# Side-chain replacements in a nanobody modelled against Sphingomonas CcmA

The starting nanobody covered a glycine- and isoleucine-rich surface of the Sphingomonas cell shape determination protein CcmA. This surface consisted mainly of loops, offering hydrophobic side chains for packing and exposed backbone for hydrogen bonds. All structures and effects below were computed by prediction, and none was measured.

Target sequence: MENIAGIINESVVVDHDTDLGGIVNGNVTVNPGCLLRLGGIVGGDVILQPGARLHMTGILNGRVVHV

Starting nanobody: QVQLQESGGGLVMTGGSLRLSCAVSGRASEFYMAAWFRQAPGKEREFVSGMNLEDGKPYSADSVKDRFTISRDKTKNTVYLQMNSLKPEDTAVYYCAARDESDEDDLLAYRNINYWGQGTQVTVSS

Computed backbone of the complex, before any changes:
């Protein structure tokens, strides 16, 4: 489980199971089969590729998009 | 029904201070995160400051992190934004948002369950 605790001012791609406790001021794309645990803040959209999973207790400014 | 209501906005001179309040009514338990966003004319809504309500850990955008402080009063179920050293670029409608527990499963029923207030205007004049 990777951990993102800081602030990222660009869109990111999650390609491992990830715990996001920090802030992403951009979109977050979750690669197939990966879990995103969103406890922090995402300023854009969360984009779920096939088989991706989202556990959300944080704030999402955008939308959850399934592709 | 859960409702968020912002208050405390207004007109203030450059260098002044304001304290915004976000009162949560209805079912008020089990929020995990609260945050302030703002939207200036012609701009997208942007993150200002947020707080993890379980551990009290605050987060702030770089542009405000030395000037704005988020806090909360558990007994009043209210979140605050103390805004100091205000600048004209801070002029915006400020919104509070809160996140209750979402579905922990990755089922198709997952929904974005952010609650948003109606906003309060902050105007900083030079």

Residues were numbered sequentially along each chain, without an antibody numbering scheme. The binder's Met33 lay against target Gly40, Ile41, Gly58 and Ile59, flanked by framework Phe37 on target Ile59 and Asn61 and framework Phe47 on target Ile23 and Ile41. Each round made replacements in the best binder so far, the incumbent, and compared the variant with it.

## 1. M33L+Y59N+R99Y

The binder's Met33 (CDR1) packed on target Gly40, Ile41, Gly58 and Ile59. Its Tyr59 (CDR2) contacted target Gly21 and Ile23, and its Arg99 (CDR3) hydrogen-bonded to the target's Met56 backbone. On a first pass, the combination was predicted to hurt binding. No reliable pose emerged, so no replacement could be singled out, and the starting design remained the incumbent.

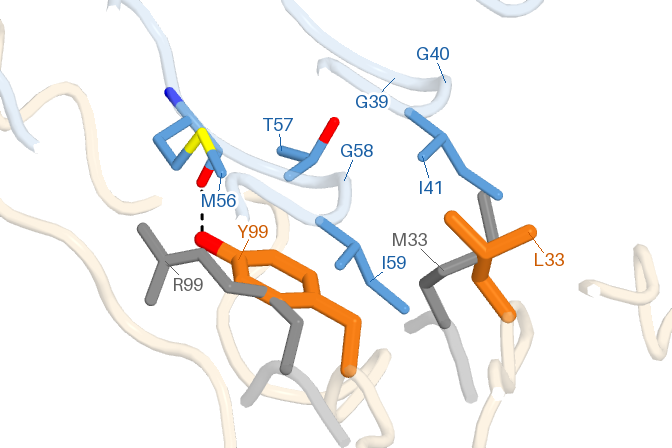
M33L and R99Y are shown near target Gly40, Ile41 and Met56 to Ile59, with old side chains gray, new ones orange and target residues blue. The close-ups each come from a single predicted structure, whose polar contacts are dashed; the text counts only contacts that most of the models share.

## 2. M33L

Only Met33, lying across target Gly40, Ile41, Gly58 and Ile59, was replaced. With M33L in place, the binder roughly matched the incumbent in predicted binding and was not retained. Leucine lost the Ile41 contact, while binder Tyr32 and Asp62 gained hydrogen bonds to the target's Thr57 backbone and Asn9, respectively. These changes may have offset each other.

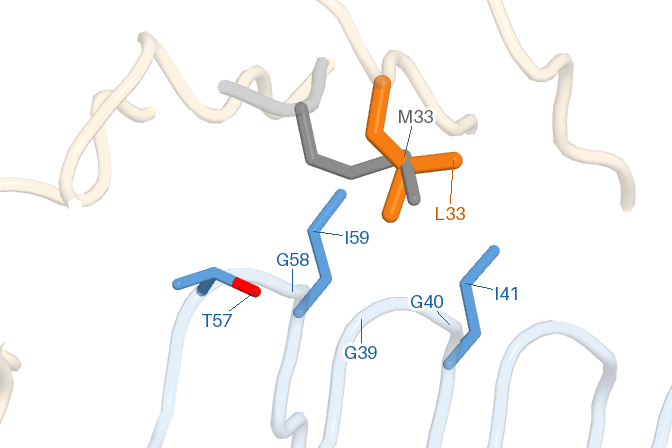
M33L is shown beside target Gly40, Ile41, Gly58 and Ile59.

## 3. A35F+G50N+Y59W

The binder's Ala35 (CDR1) grazed target Ile41 and Ile59, Gly50 (CDR2) grazed target Ile41, and Tyr59 bonded to the target's Gly21 backbone. One would expect this variant to bind more weakly than the incumbent, and it was dropped. It could not be placed with confidence. All the new side chains were larger, so crowding was a plausible cause.

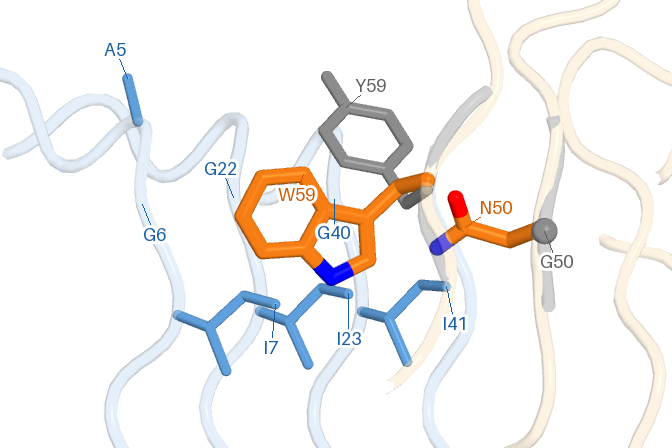
Y59W and G50N are overlaid on the earlier pose near target Ile7, Ile23 and Ile41.

## 4. E104D+D106G+N114Q

In the binder's CDR3, Glu104 packed on target His55, Asp106 had no stable contact, and Asn114 hydrogen-bonded to the target's Leu60 backbone. Predicted binding after these replacements was stronger, and the variant became the incumbent.

Gln114 kept the hydrogen bond and added packing on target Ile59 and Leu60, plausibly through its extra methylene group. Asp104 left His55, which Gly106 only brushed. Elsewhere, binder Ala35 packed on target Ile59 and Arg45 bonded to the target's Asn61 backbone, while Tyr110 lost target Leu54 and Val64. This round alone could not apportion the gain.

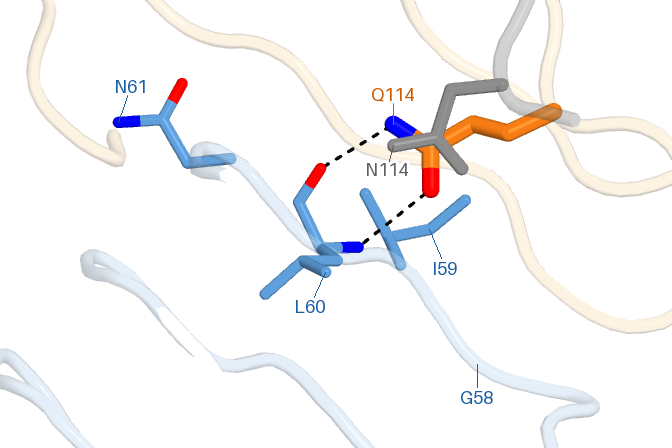
N114Q is shown beside target Gly58, Ile59, Leu60 and Asn61.

## 5. A35E+K57Y+R99Y

The binder's Ala35 packed on target Ile59, and Lys57 (CDR2) had no lasting contact. Arg99 lay on target Met56 and Thr57 and bonded to the Gly58 backbone. The set was predicted to hurt binding severely, gave no credible pose and was discarded. A carboxylate against isoleucine, or the loss of arginine's hydrogen-bond donors, could have been responsible.

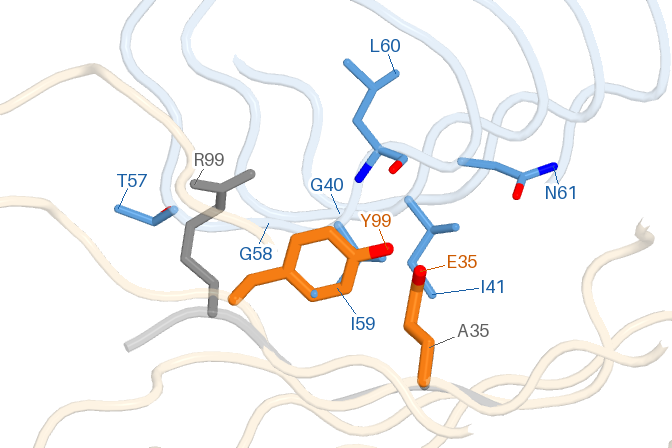
R99Y and A35E are overlaid on the earlier pose near target Ile41, Thr57, Gly58 and Ile59.

## 6. Y59G+G106F+N112P

The binder's Tyr59 contacted target Gly21 and Ile23, Gly106 brushed target His55, and Asn112 (CDR3) bonded to the target's Met56 backbone. With these replacements in place, the binder was predicted to fall far short of the incumbent, which stood. Its pose was unresolved. Glycine removed an aromatic packing surface, while phenylalanine and proline may have restricted the shape of CDR3.

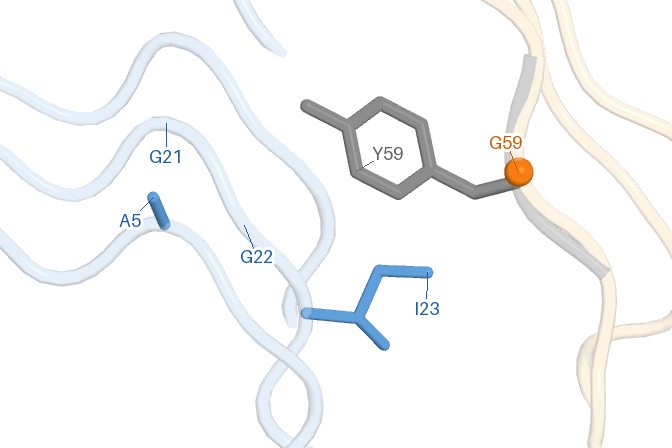
Y59G is overlaid on the earlier pose near target Ala5, Gly21, Gly22 and Ile23.

## 7. G50S+Y59W+D105S

The binder's Gly50 and Asp105 (CDR3) lightly touched target Ile41 and His55, respectively, while Tyr59 engaged target Gly21 and Ile23. One would expect this variant to bind much more weakly, and it was set aside without a dependable pose. As in round 3, position 50 was enlarged and position 59 lost its hydroxyl, so the two effects remained entangled.

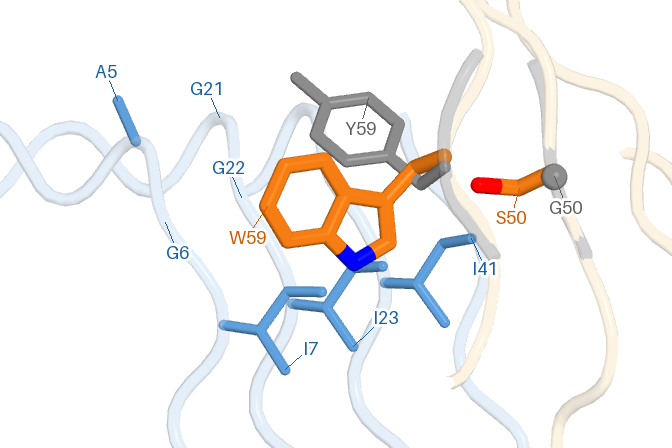
Y59W and G50S are overlaid on the earlier pose near target Gly21, Ile23 and Ile41.

## 8. Q114N

The binder's Gln114 packed on target Ile59 and Leu60 and bonded to the Leu60 backbone. Predicted binding after the reversion was much weaker, with no convincing pose, and glutamine stayed. This isolated position 114: with Asp104 and Gly106 present, glutamine mattered greatly. Its longer reach offered a possible explanation, although asparagine had formed the same bond in the starting design.

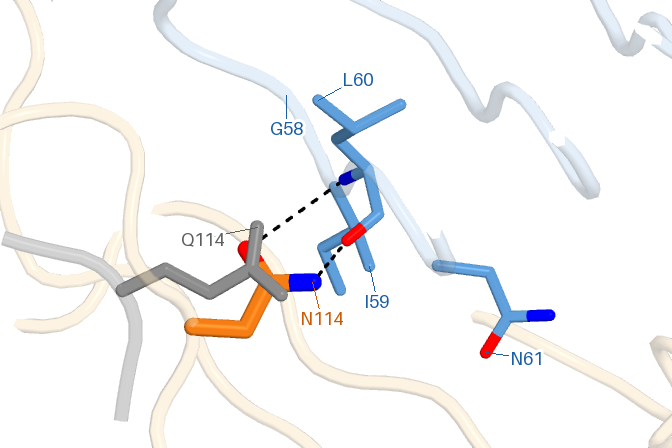
Q114N is shown beside target Ile59, Leu60 and Asn61.

## 9. Y32N+G50W+Y59L

The binder's Tyr32 (CDR1) packed on target Thr57, Gly50 grazed target Ile41, and Tyr59 contacted target Gly21 and Ile23. These replacements were predicted to hurt binding greatly and were not kept. No trustworthy pose was obtained. Tryptophan may not have fitted where glycine sat, but the removal of both tyrosine rings could also have contributed.

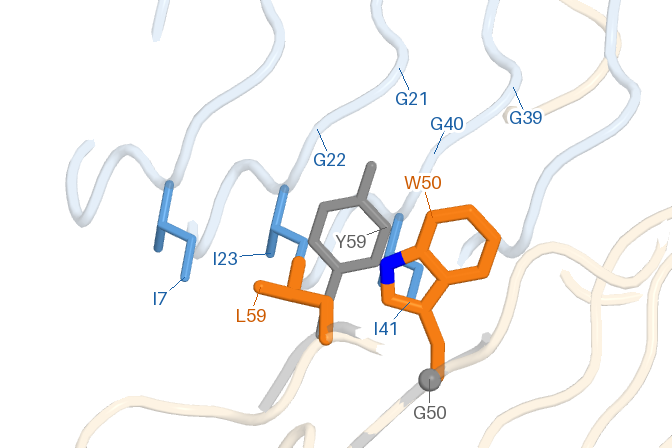
Y59L and G50W are overlaid on the earlier pose near target Gly21, Ile23 and Ile41.

## 10. M33L

Met33, still on target Gly40, Ile41, Gly58 and Ile59, was replaced in the round 4 incumbent. With M33L in place, the binder underperformed that design in the prediction and was dropped.

Leucine lost the Gly58 contact. Binder Phe47, Tyr59 and Asp62 gained target Asn25, Ile7 and Asn9, respectively. However, Ala35 left target Ile59, and Arg45 and Tyr59 lost their bonds to the target's Asn61 and Gly21 backbones. The branched side chain may have shifted how the binder sat.

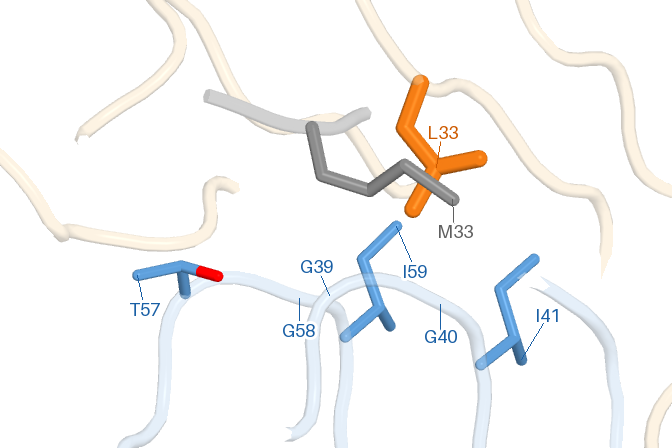
M33L is shown with target Gly40, Ile41, Gly58 and Ile59.

## 11. M33L+D100S+R111I

The binder's Met33 covered the same target patch, whereas Asp100 and Arg111 (both CDR3) had no persistent contacts. One would expect this variant to bind more tightly than the incumbent, which it replaced.

Leu33 kept all of methionine's partners. Binder Tyr32 bonded to the target's Thr57 backbone, and Phe47 and Tyr59 reached target Asn25 and Ile7, although the Ala35 packing and Tyr59's bond to Gly21 were lost. Ser100 and Ile111 made no stable contacts. Since M33L alone had not helped, one or both probably acted indirectly, perhaps through CDR3 conformation.

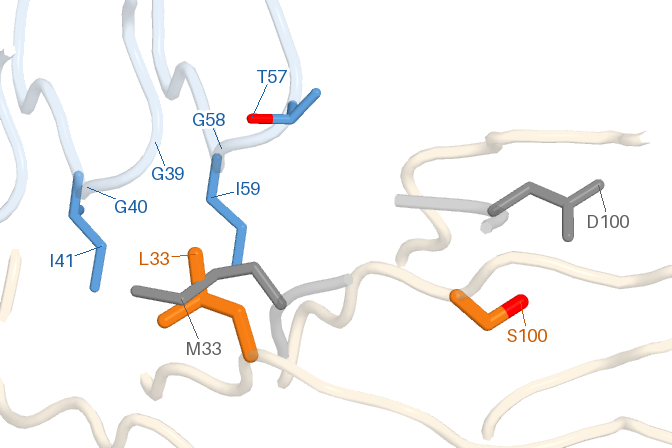
M33L and D100S are shown with target Gly40, Ile41 and Thr57 to Ile59.

## 12. D103Y

The binder's Asp103 (CDR3) had no regular contact with the target. Predicted binding after D103Y was about the same, and the incumbent was unchanged. Tyrosine found no partner either, suggesting that this position lay outside the interface.

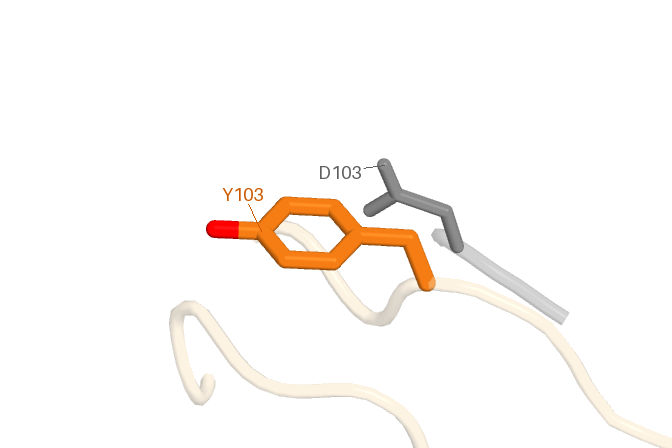
D103Y is shown with no target residue close enough to be drawn.

## 13. L33T+N112L+Q114F

The binder's Leu33 packed on target Gly40, Ile41, Gly58 and Ile59, Asn112 skimmed target Thr57, and Gln114 engaged target Ile59 and Leu60. The combination was predicted to hurt binding severely and was rejected. No pose could be assigned confidently. Phenylalanine could not reproduce glutamine's side-chain hydrogen bonding, and threonine offered less hydrophobic surface, so either might have contributed.

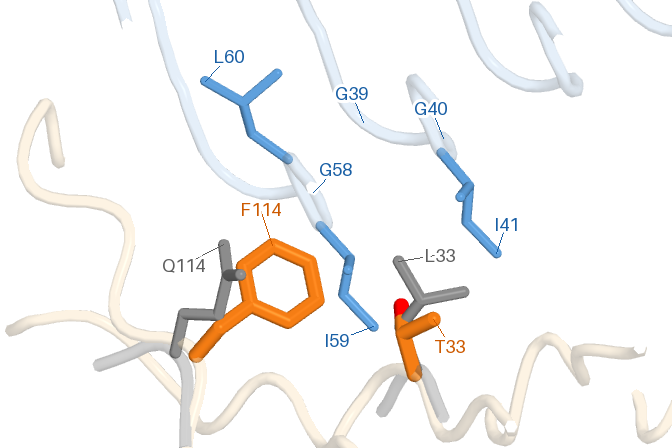
L33T and Q114F are overlaid on the earlier pose near target Ile41, Ile59 and Leu60.

## 14. N52H

The binder's Asn52 (CDR2) made no steady contact with the target. With N52H in place, the binder outperformed the incumbent in predicted binding and succeeded it.

His52 hydrogen-bonded to the target's Gly21 backbone, which the imidazole ring presumably reached more readily than the shorter amide. Binder Tyr59 gained a bond to the target's Ala5 backbone and packing on Gly22, while Trp116 lost target Asn61. As the sole replacement, histidine accounted for the gain.

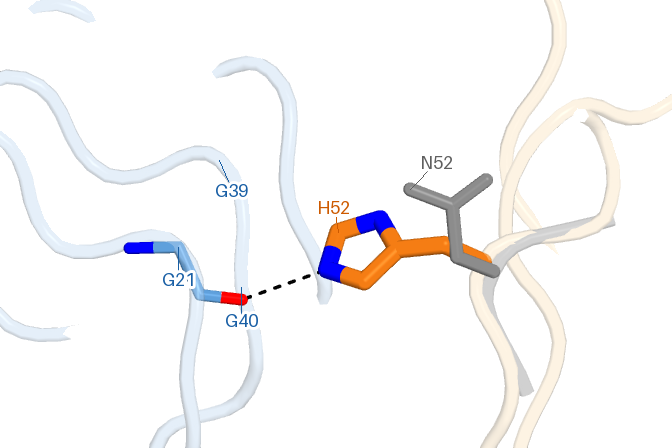
N52H is shown beside target Gly21, Gly39 and Gly40.

## 15. Q114N

The binder's Gln114 now packed on target Ile59 and bonded to the Leu60 backbone. One would expect the Q114N variant to bind far more weakly than the incumbent, and glutamine was kept. Asparagine made the same contacts, so these did not explain the loss, but the result agreed with round 8.

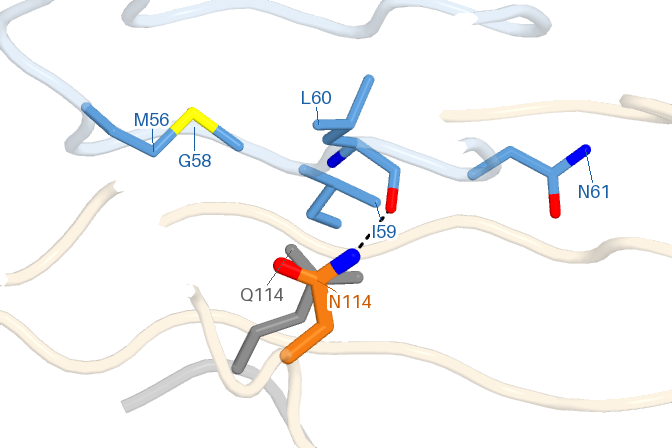
Q114N is shown with target Gly58, Ile59 and Leu60.

## 16. E54D+N112G+Q114N

The binder's Glu54 (CDR2) lacked a stable partner, Asn112 skimmed target Thr57, and Gln114 contacted target Ile59 and Leu60. Predicted binding after these replacements was much weaker, and none was carried forward. Asp54 remained free, Gly112 brushed target Met56, and Asn114 preserved glutamine's contacts. Given round 15, Q114N could have sufficed to cause the decline.

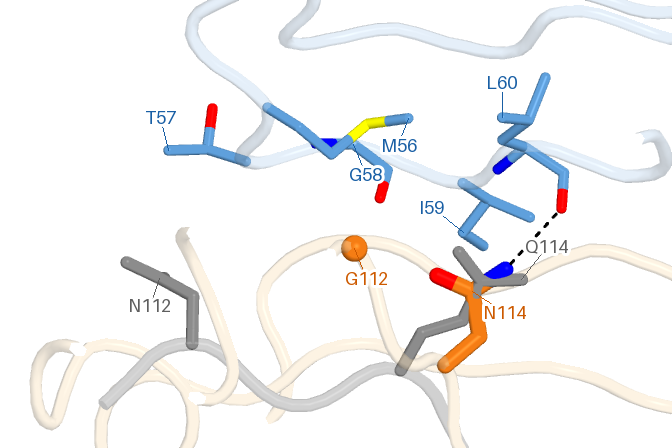
Q114N and N112G are shown along target Met56 to Leu60.

## 17. Y32L+G50A+R99L

The binder's Tyr32 packed on and hydrogen-bonded to target Thr57, and Gly50 grazed target Ile41. Arg99 bonded to the target backbone at Met56, Thr57 and Gly58. The set was predicted to hurt binding markedly, and the incumbent stood.

Leu32 lost contact, Ala50 lightly touched target Ile23 and Ile41, and Leu99 packed on target Thr57 to Ile59 without hydrogen bonds. Binder Asn112 gained a bond to Thr57, but Leu33, Tyr59 and Ala97 each lost packing. Hydrophobic contact apparently did not compensate for the missing backbone bonds, although no replacement was isolated.

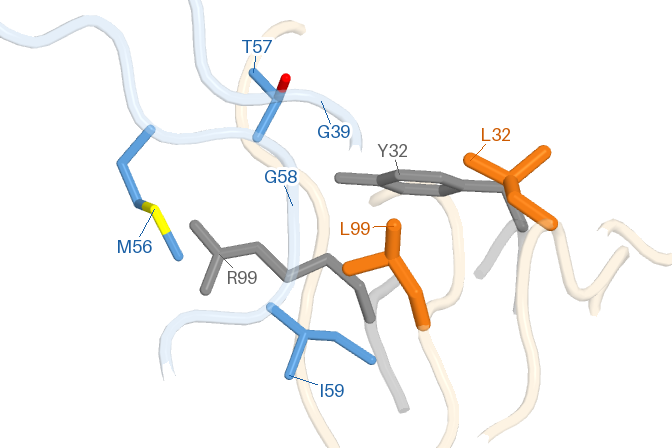
R99L and Y32L are shown beside target Met56, Thr57, Gly58 and Ile59.

## 18. Y32F+L33A+H52K

The binder's Tyr32 and His52 bonded to the target backbone at Thr57 and Gly21, respectively, and Leu33 spanned target Gly40, Ile41, Gly58 and Ile59. With these replacements in place, the binder was predicted to trail the incumbent by a wide margin and was discarded.

Phe32, lacking the hydroxyl, kept only its packing. Ala33 no longer reached Gly40 or Ile41, and Lys52 rested on target Gly39 without the Gly21 bond. Binder Phe47 and Tyr59 also lost contacts. Together, these losses probably outweighed new contacts from binder Ala35, Arg45 and Asn112.

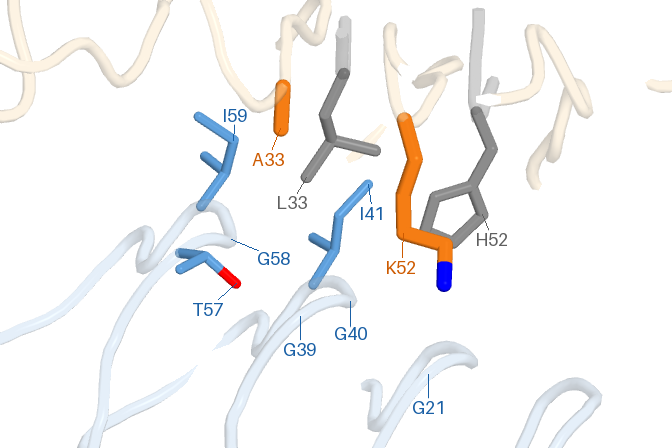
L33A and H52K are shown near target Gly21, Gly39, Ile41 and Ile59.

## 19. R99G+D105G+Q114N

The binder's Arg99 bonded along the target backbone from Met56 to Gly58, Asp105 had no lasting contact, and Gln114 engaged target Ile59 and Leu60. One would expect this variant to bind much more weakly, and it was not retained. Its placement was uncertain. Q114N was already unfavorable alone, so any added cost of the glycines could not be separated.

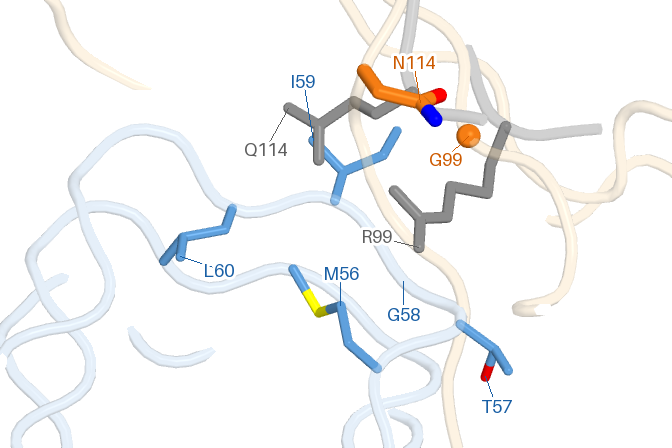
R99G and Q114N are overlaid on the earlier pose along target Met56 to Leu60.

## Final design and target preferences

The best design came from round 14 and carried M33L+N52H+D100S+E104D+D106G+R111I+N114Q. Its predicted binding was far better than that of the starting nanobody, and its interface was modelled with moderate confidence.

Final nanobody: QVQLQESGGGLVMTGGSLRLSCAVSGRASEFYLAAWFRQAPGKEREFVSGMHLEDGKPYSADSVKDRFTISRDKTKNTVYLQMNSLKPEDTAVYYCAARSESDDDGLLAYINIQYWGQGTQVTVSS

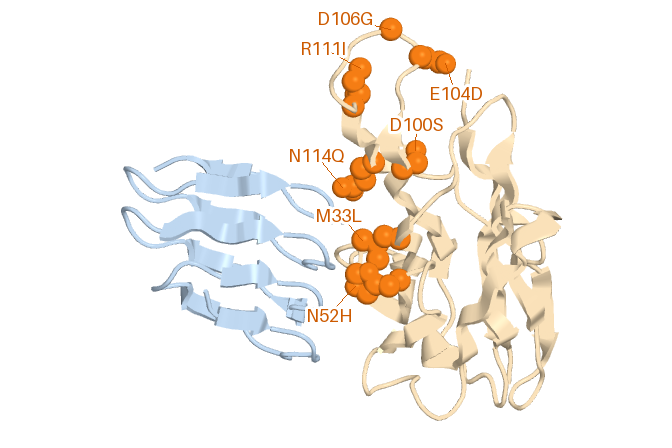
The whole final complex is shown with the target pale blue, the binder pale orange and the side chains that differ from the start as orange spheres.

The predictions favored hydrophobic cover for target Ile23, Ile41 and Ile59, supplied by binder Leu33, Phe37, Phe47, Tyr59 and Ala97. Position 33 suited methionine or leucine, depending on the rest of the sequence. Around this patch, they favored side chains able to hydrogen-bond to the target backbone: binder Tyr32 to Thr57, His52 to Gly21, Tyr59 to Ala5, Arg99 to Met56 through Gly58, and Gln114 to Leu60. Framework Arg45 and Asp62 added bonds to target Asn61 and Asn9.

Single replacements gave the firmest support to histidine at binder position 52 and glutamine at 114, where shortening to asparagine was strongly disfavored. On the weaker evidence of combined replacements, the predictions also favored keeping Tyr32, Tyr59 and Arg99, and avoiding small residues at 33, bulk or charge at 35, and anything larger than glycine at 50.